Mutating a nanobody against a DUF1292 protein

The target is a DUF1292 domain-containing protein from Bacillota: MDDKFKVVDENNLEHDAEVITAFTYKNKDYLVYSVDSDEENSNILVSRLVKDGEGYDIIEDIEDNDERQEVQNAVKEILSSIE

The starting nanobody, numbered sequentially along its chain, is: QVQLQESGGGLVQPGGSLRLSCAASGSIRSIIMMGWYRQTPGNQRELVATISFTGTTNYADSLKGRFTISRENAENTVYLQMNSLKPEDTAIYYCKYLVITSSRSVGAYWGQGTQVTVSS

Predicted starting complex, target first:
């Protein structure tokens, strides 16, 4: 799979990213990816994928603590099943 | 531009089966995830099933065992096999794709929906 893409965040800033996986949880889409990574920093990020007020797809930070914990648990489960 | 085409809906008796199909076309570089949702009047659209490009599936808890999502890699097509259908399954079923477009943007796209009616 060609997994590289450009993503636009809530502040309308573009980032270079690599998709790791995606999933839907409680009717919300989540993208698991790395952004602007180098060979020594392999940070896995997860964000909600939503439409902005103009209908464009953007990533949105998960600010609710309960949602973030549930989503992180789901990511951990998904990533361990891929290995 | 990405376009989705659903098919396979219709009228079926309780206990019957249907297979929904959704084919994607247009400027697609990669497909990240495909899914099926359904909606009844006056309610939110609810998840039925998803399948990621890694093969990971996710089902709404109440539907697991009766419905099966699958994909045809070579044809950018997702399927929903619906068995043991009940009147409660009557809804408009929508497919949804999450893709990387040819311009390397990520996007979510919906089909127009296909009606499934389960009635005696």
């Amino acid at each position: 799979m060609d997994d590289k893409f450009k993503v636009v965040d809530e502040n309308n800033l573009e980032h270079d990213a690599e998709v790791i996986t995606a999933f839907t949880y409680k009717n919300k889409d989540y993208l698991v990816y790395s952004v602007d990574s180098d060979e020594e920093n392999s940070n896995i990020l997860v964000s909600r994928l939503v439409k902005d007020g103009e209908g464009y797809d953007i990533i949105e930070d998960i600010e609710d603590n309960d949602e973030r914990q549930e989503v992180q648990n789901a990511v951990k489960e998904i990533l361990s099943s891929i290995e | 531009q990405v376009q989705l085409q659903e098919s396979g809906g219709g009228l079926v008796q309780p206990g019957g089966s249907l297979r929904l199909s959704c084919a994607a076309s247009g400027s697609i570089r990669s497909i990240i995830m495909m899914g099926w949702y359904r909606q009844t009047p006056g309610n939110q659209r609810e998840l039925v099933a998803t399948i990621s490009f890694t093969g990971t599936t996710n089902y709404a808890d109440s539907l697991k065992g009766r419905f099966t999502i699958s994909r045809e890699n070579a044809e950018n097509t997702v399927y929903l096999q619906m068995n043991s259908l009940k009147p409660e399954d009557t809804a408009i079923y929508y497919c949804k794709y999450l893709v990387i477009t040819s311009s390397r943007s990520v996007g979510a796209y919906w089909g127009q929906g296909t009606q499934v009616t389960v009635s005696s």

All structures and effects on binding described here are computed by a model, not measured.

The first variant changes binder serine 30 to lysine, lysine 96 to serine and isoleucine 100 to asparagine. Ser30, in CDR1, touches target Met1 and Asp2. In CDR3, Lys96 forms a salt bridge with target Asp29, and Ile100 rests against target Asp3, Phe5 and Val19. Predicted binding is greatly reduced, and the model cannot place the nanobody reliably. Losing either the charge pair or the hydrophobic contact could be responsible.

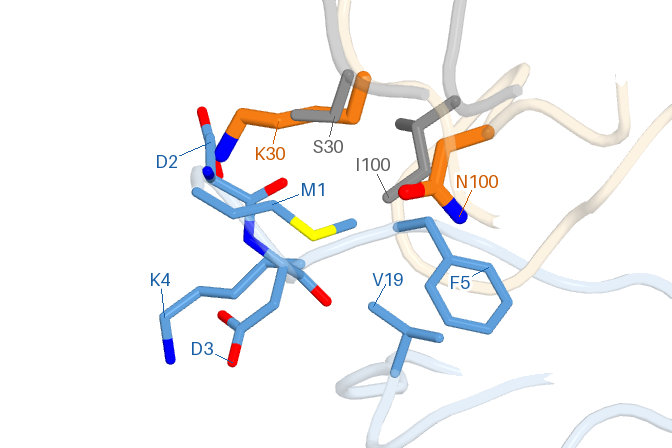
Serine 30 to lysine and isoleucine 100 to asparagine, overlaid on the earlier pose near target Asp2, Phe5 and Val19, with old side chains gray, new ones orange and target residues blue. Each close-up shows one of several predicted models, with close polar atoms joined by dashes; some don't hold up in repeat predictions, and the text doesn't count them.

Again from the starting design, arginine 29 goes to leucine, serine 30 to proline and arginine 104 to threonine. Both arginines pair with target Asp2, whose backbone Ser30 hydrogen-bonds; Arg104 also bonds to the backbone of target Lys4 and Lys6. This variant is far inferior by the score, with no dependable pose. Removing several polar links to the target's N-terminus at once may be too much.

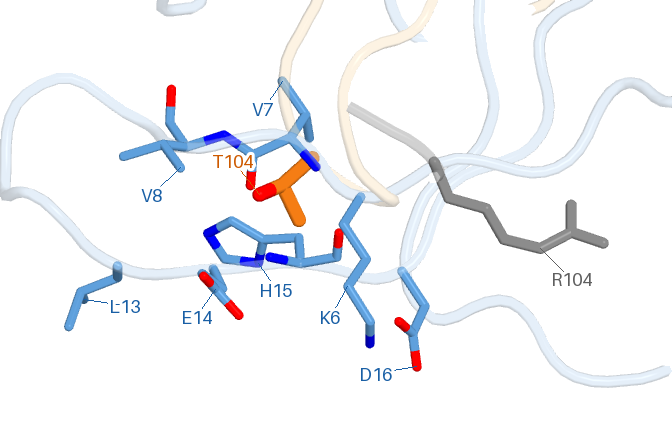
Arginine 104 to threonine, overlaid on the earlier pose near target Lys6, Val7 and Val8.

Next, isoleucine 100 to asparagine is tested alone, at the contact with target Asp3, Phe5 and Val19. Predicted affinity is much lower, and the pose is again uncertain. This mutation could by itself explain the first result, probably because a polar amide suits the greasy Phe5 and Val19 surface poorly.

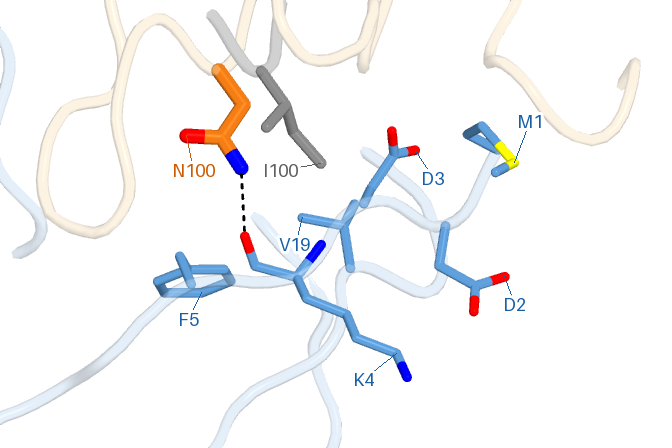
Isoleucine 100 to asparagine beside target Asp3, Phe5 and Val19.

Another variant combines arginine 29 to serine, threonine 54 to tyrosine and alanine 108 to phenylalanine. Arg29 pairs with target Asp2, Thr54 in CDR2 touches target Ile82, and Ala108 in CDR3 bonds through its backbone to target Lys51 and Asp57. Predicted binding is improved, making this the baseline. Ser29 hydrogen-bonds to Asp2, Tyr54 still meets Ile82, and Phe108 keeps the backbone bonds while covering target Leu49, Val50 and Lys51. That added nonpolar contact is a plausible cause, though the mutations are not separated.

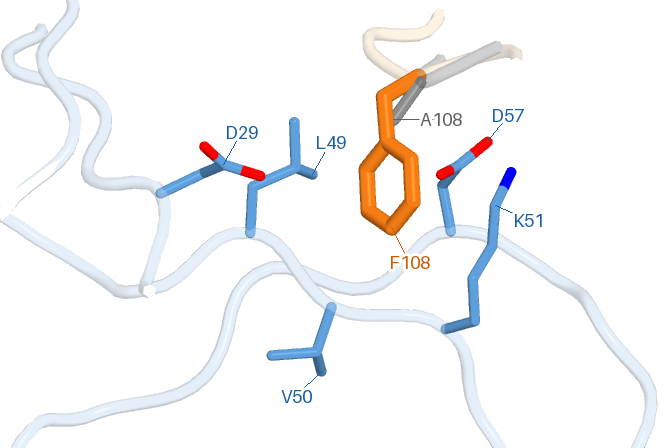
Alanine 108 to phenylalanine beside target Leu49, Val50 and Lys51.

On this baseline, isoleucine 32 becomes valine, phenylalanine 53 glutamate and isoleucine 100 leucine. Ile32 touches target Met1 and Val19, Phe53 touches Met1, and Ile100 lies against target Asp3, Lys4 and Val19. The variant is predicted to bind far worse and has no trustworthy placement. A glutamate facing an acidic target is one suspect, but any of the changes may contribute.

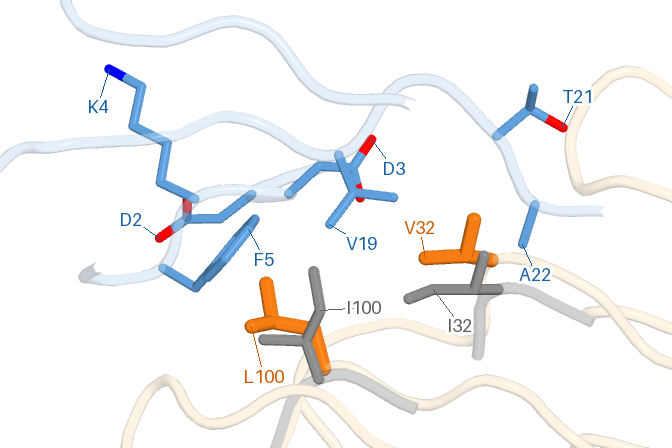
Isoleucine 100 to leucine and isoleucine 32 to valine near target Phe5, Val19 and Thr21.

The next mutations are isoleucine 32 to tyrosine, arginine 104 to lysine and phenylalanine 108 to tyrosine. The old residues contact, respectively, target Met1 and Val19, target Asp2, Lys4 and Lys6, and target Leu49 through Lys51. Predicted affinity is much lower. Without a reliable pose, crowding at position 32 or an ill-placed hydroxyl at 108 remains a guess.

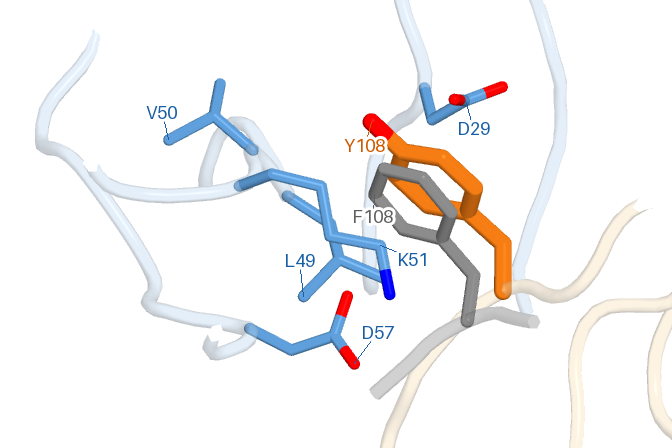
Phenylalanine 108 to tyrosine near target Leu49, Val50 and Lys51.

Arginine 104 to glycine, on its own, probes the residue that bonds to target Asp2, Lys4 and Lys6. Predicted binding is reduced. Of those links, only the backbone bond to Lys6 survives. The side chain therefore seems useful, although glycine may also loosen the loop.

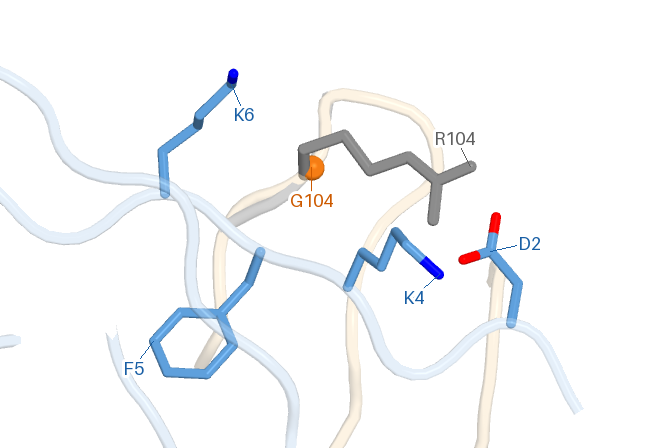
Arginine 104 to glycine beside target Asp2, Lys4 and Lys6.

Leucine 98 to isoleucine alters a CDR3 residue lying against target Asp29 and Leu49. The variant is superior by the score and becomes the baseline. Ile98 keeps both neighbors and also reaches target Ala22. Branching closer to the backbone probably fills this space more snugly.

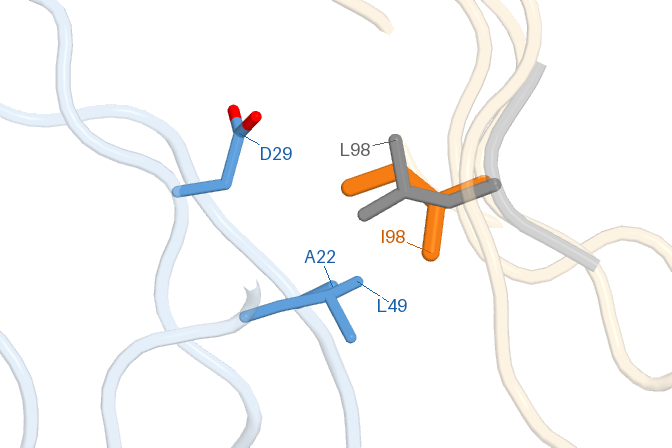
Leucine 98 to isoleucine among target Ala22, Asp29 and Leu49.

Serine 29 to arginine, threonine 50 to asparagine and phenylalanine 108 to tryptophan follow together. Ser29 bonds to target Asp2, Thr50 only grazes target Thr24, and Phe108 covers target Leu49 through Lys51. Predicted binding is sharply reduced, with no settled pose. Arg29 was tolerated in the starting design, so suspicion leans toward the bulky tryptophan or the new asparagine.

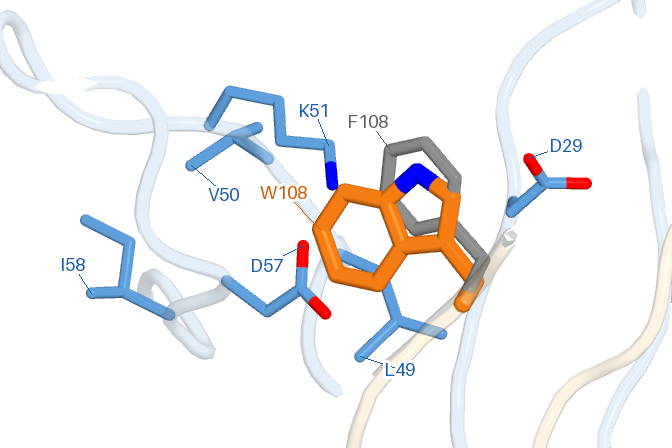
Phenylalanine 108 to tryptophan near target Leu49, Lys51 and Asp57.

Now serine 30 goes to threonine, arginine 104 to glycine and phenylalanine 108 to leucine. In this baseline Ser30 contacts target Met1 and Asp2, Arg104 has just its backbone bond to target Lys6, and Phe108 spans target Leu49 through Lys51. The result is far inferior by the score. Thr30 bonds to target Asp3, binder Ser29 loses Asp2, and Leu108 touches target Asp29 and Leu49 but no longer packs against Val50 or Lys51. Thinner coverage there may compound the cost of glycine seen earlier.

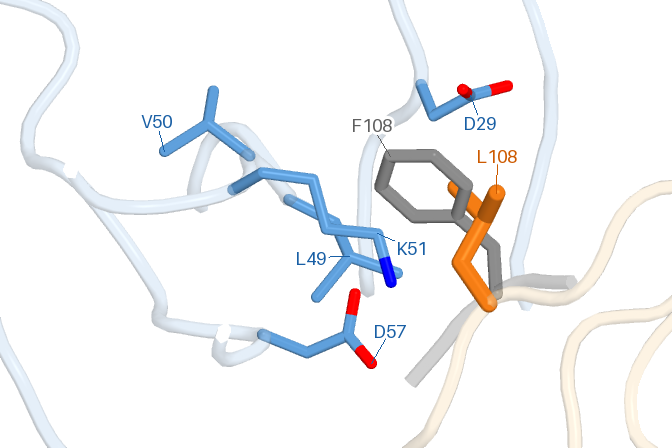
Phenylalanine 108 to leucine beside target Asp29, Leu49 and Lys51.

Phenylalanine 53 to asparagine replaces a CDR2 ring that leans on target Met1. Predicted affinity is higher, and the mutation joins the baseline. Asn53 hydrogen-bonds to target Thr21 and the backbone of Ile20, while binder Tyr54 trades its own bond to Ile20 for packing against it. A small amide appears to suit this strand's polar groups better than a ring does.

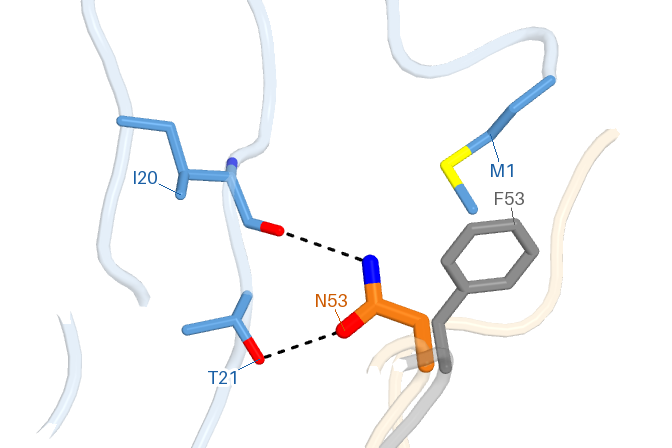
Phenylalanine 53 to asparagine near target Met1, Ile20 and Thr21.

The following variant has serine 30 to glycine, serine 52 to threonine and asparagine 53 to leucine. Ser30 bonds to the backbone of target Asp2, Ser52 brushes target Thr21 and Ala22, and Asn53 bonds to Ile20 and Thr21. It is predicted to bind worse. Gly30 and Thr52 make only faint contact, and Leu53 rests on target Met1 and Thr21 without the amide's hydrogen bonds, whose loss probably contributes.

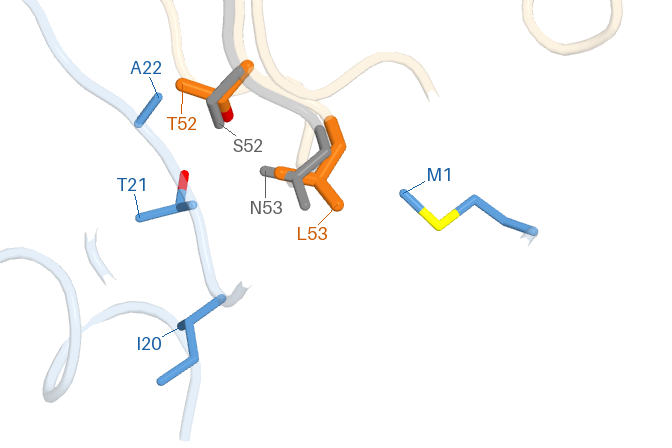
Asparagine 53 to leucine and serine 52 to threonine beside target Ile20, Thr21 and Ala22.

Serine 52 to asparagine is then combined with tyrosine 54 to aspartate and isoleucine 98 to valine. Ser52 sits lightly by target Thr21 and Ala22, Tyr54 covers target Ile20, Thr21 and Ile82, and Ile98 meets target Ala22, Asp29 and Leu49. Predicted binding is reduced. Asn52 bonds to Thr21 and Ala22, but binder Asn53 loses its hydrogen bonds, Asp54 makes no lasting contact, and Val98 retains only Leu49. The new bonds seem not to repay these losses.

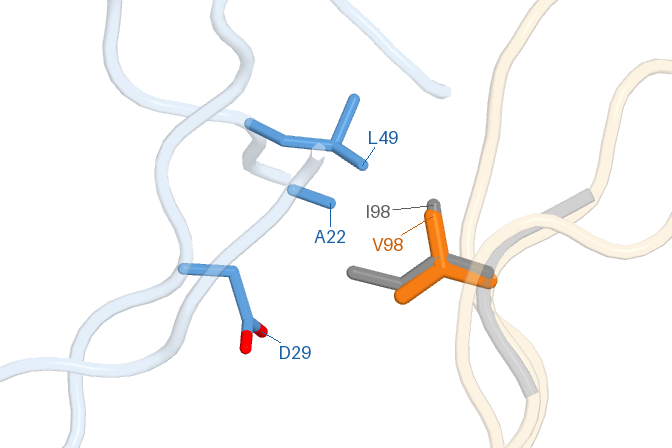
Isoleucine 98 to valine among target Ala22, Asp29 and Leu49.

Serine 52 to asparagine returns, with isoleucine 98 to leucine and phenylalanine 108 to alanine. Ser52 skims target Thr21 and Ala22, Ile98 reaches target Ala22, Asp29 and Leu49, and Phe108 lies along Leu49 through Lys51. Predicted affinity is lower. Asn52 bonds to Thr21, but Leu98 touches only Leu49 and Ala108 keeps only its backbone bonds, again suggesting that nonpolar coverage matters here.

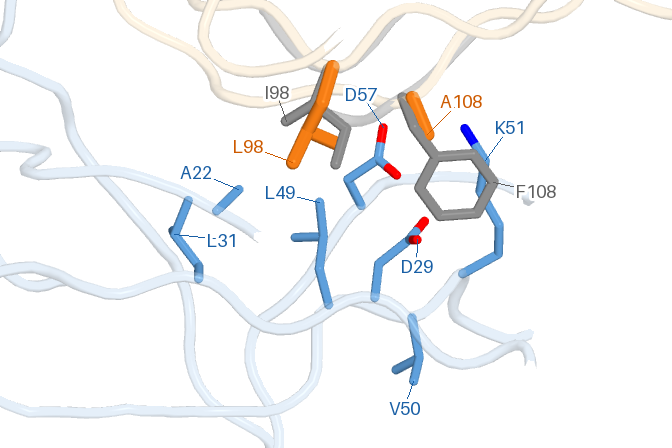
Phenylalanine 108 to alanine and isoleucine 98 to leucine around target Ala22, Leu49 and Lys51.

A further variant carries methionine 33 to tryptophan, isoleucine 100 to leucine and valine 106 to proline. Met33, in CDR1, touches target Ala22 and Phe23; Ile100 touches target Asp3, Lys4 and Val19; and Val106, in CDR3, touches target Phe5, Leu31, Leu49 and Ile59. It is predicted to bind better and becomes the baseline. Trp33 lies on target Ala22 and Thr24, Leu100 on Asp3 and Phe5, and Pro106 on Phe5 and Leu31. Binder Arg104 gives up target Lys6 for Phe5 and the Asp2 backbone. Closer packing around Phe5 or a stiffer loop may help, but credit cannot be divided. Leu100, part of an earlier losing variant, is evidently acceptable in this setting.

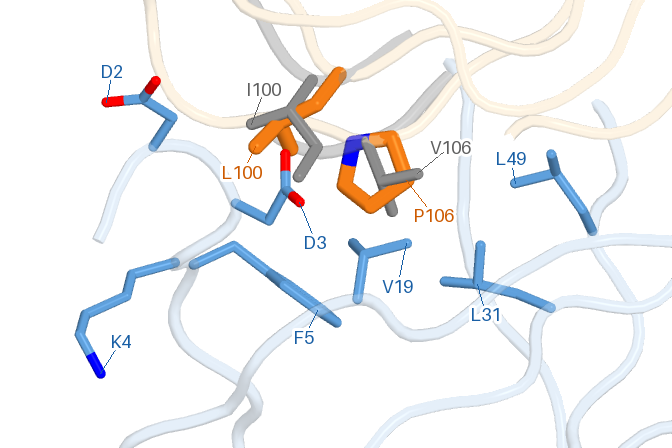
Isoleucine 100 to leucine and valine 106 to proline around target Asp3, Phe5 and Leu31.

From here, tryptophan 33 goes to glutamine, leucine 100 to phenylalanine and tyrosine 109 to glycine. Trp33 covers target Ala22 and Thr24, Leu100 meets target Asp3 and Phe5, and Tyr109 hardly reaches target Asp57. Predicted binding is greatly reduced. Gln33 bonds to Thr24, Gly109 has no stable contact, and Phe100 adds target Lys4 and Val19, while binder Arg104 loses its Asp2 bond and Phe5 packing. Losing the tryptophan's surface or disturbing CDR3 may outweigh the additions.

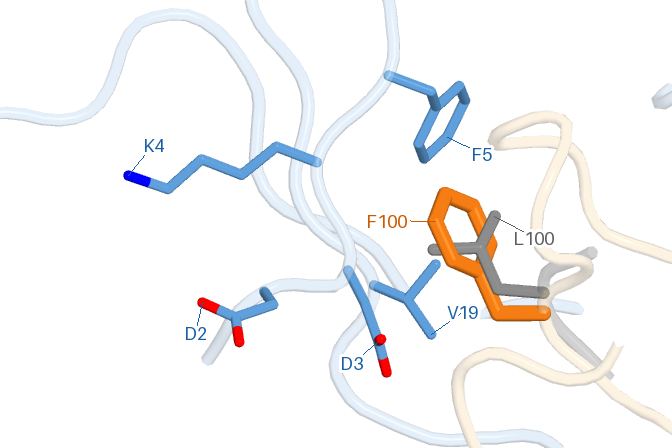
Leucine 100 to phenylalanine among target Asp3, Lys4, Phe5 and Val19.

Asparagine 53 to phenylalanine, tyrosine 54 to threonine and isoleucine 98 to leucine restore starting residues. Asn53 bonds to target Ile20 and Thr21, Tyr54 covers those and target Ile82, and Ile98 touches target Ala22 and Asp29. The variant is far inferior by the score and cannot be placed with confidence. This fits the earlier individual gains from Asn53 and Ile98, while Tyr54's share stays unresolved.

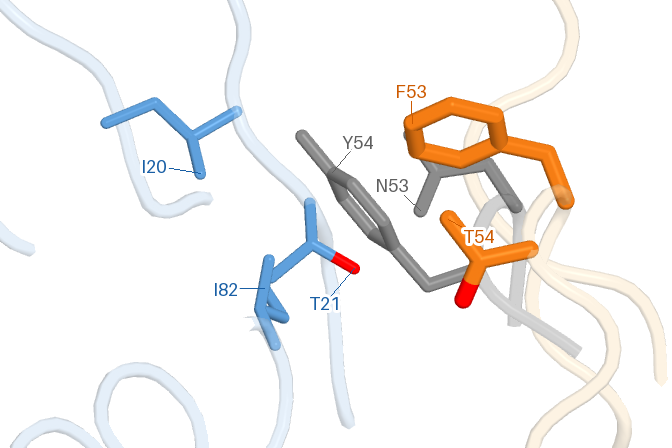
Asparagine 53 to phenylalanine and tyrosine 54 to threonine, overlaid on the earlier pose near target Ile20, Thr21 and Ile82.

The best design carries Ser29, Trp33, Asn53, Tyr54, Ile98, Leu100, Pro106 and Phe108. It has a confidently modelled interface and is predicted to bind far better than the start. Its sequence is: QVQLQESGGGLVQPGGSLRLSCAASGSISSIIWMGWYRQTPGNQRELVATISNYGTTNYADSLKGRFTISRENAENTVYLQMNSLKPEDTAIYYCKYIVLTSSRSPGFYWGQGTQVTVSS

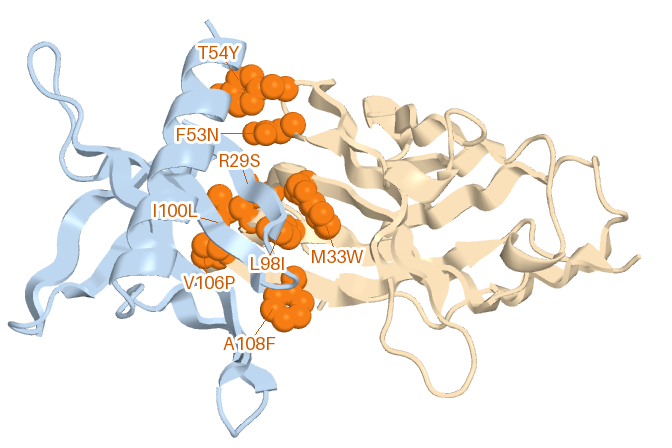
The final complex, with the target pale blue, the binder pale orange and side chains that differ from the start as orange spheres.

Overall, the predictions favor nonpolar coverage with a few well-placed polar groups. Single mutations give the clearest support, pointing to binder Asn53 for hydrogen bonds to target Ile20 and Thr21, Ile98 against target Ala22 and Asp29, an aliphatic residue at 100 near target Phe5, and Arg104 by the target's N-terminus. Combined changes also favor binder Phe108 over target Leu49 through Lys51, Tyr54 against Ile20 and Ile82, Trp33 over Ala22 and Thr24, and Pro106 beside Phe5 and Leu31. Binder Lys96 retains its salt bridge to target Asp29, and the serines at 29 and 30 bond to target Asp2 and Asp3.

The predictions argue against asparagine at binder position 100, glycine at 104, and trading Asn53 for a hydrophobic residue. Less certainly, because these came with other mutations, they disfavor acidic residues at 53 or 54 and replacements for Phe108, whether larger or smaller.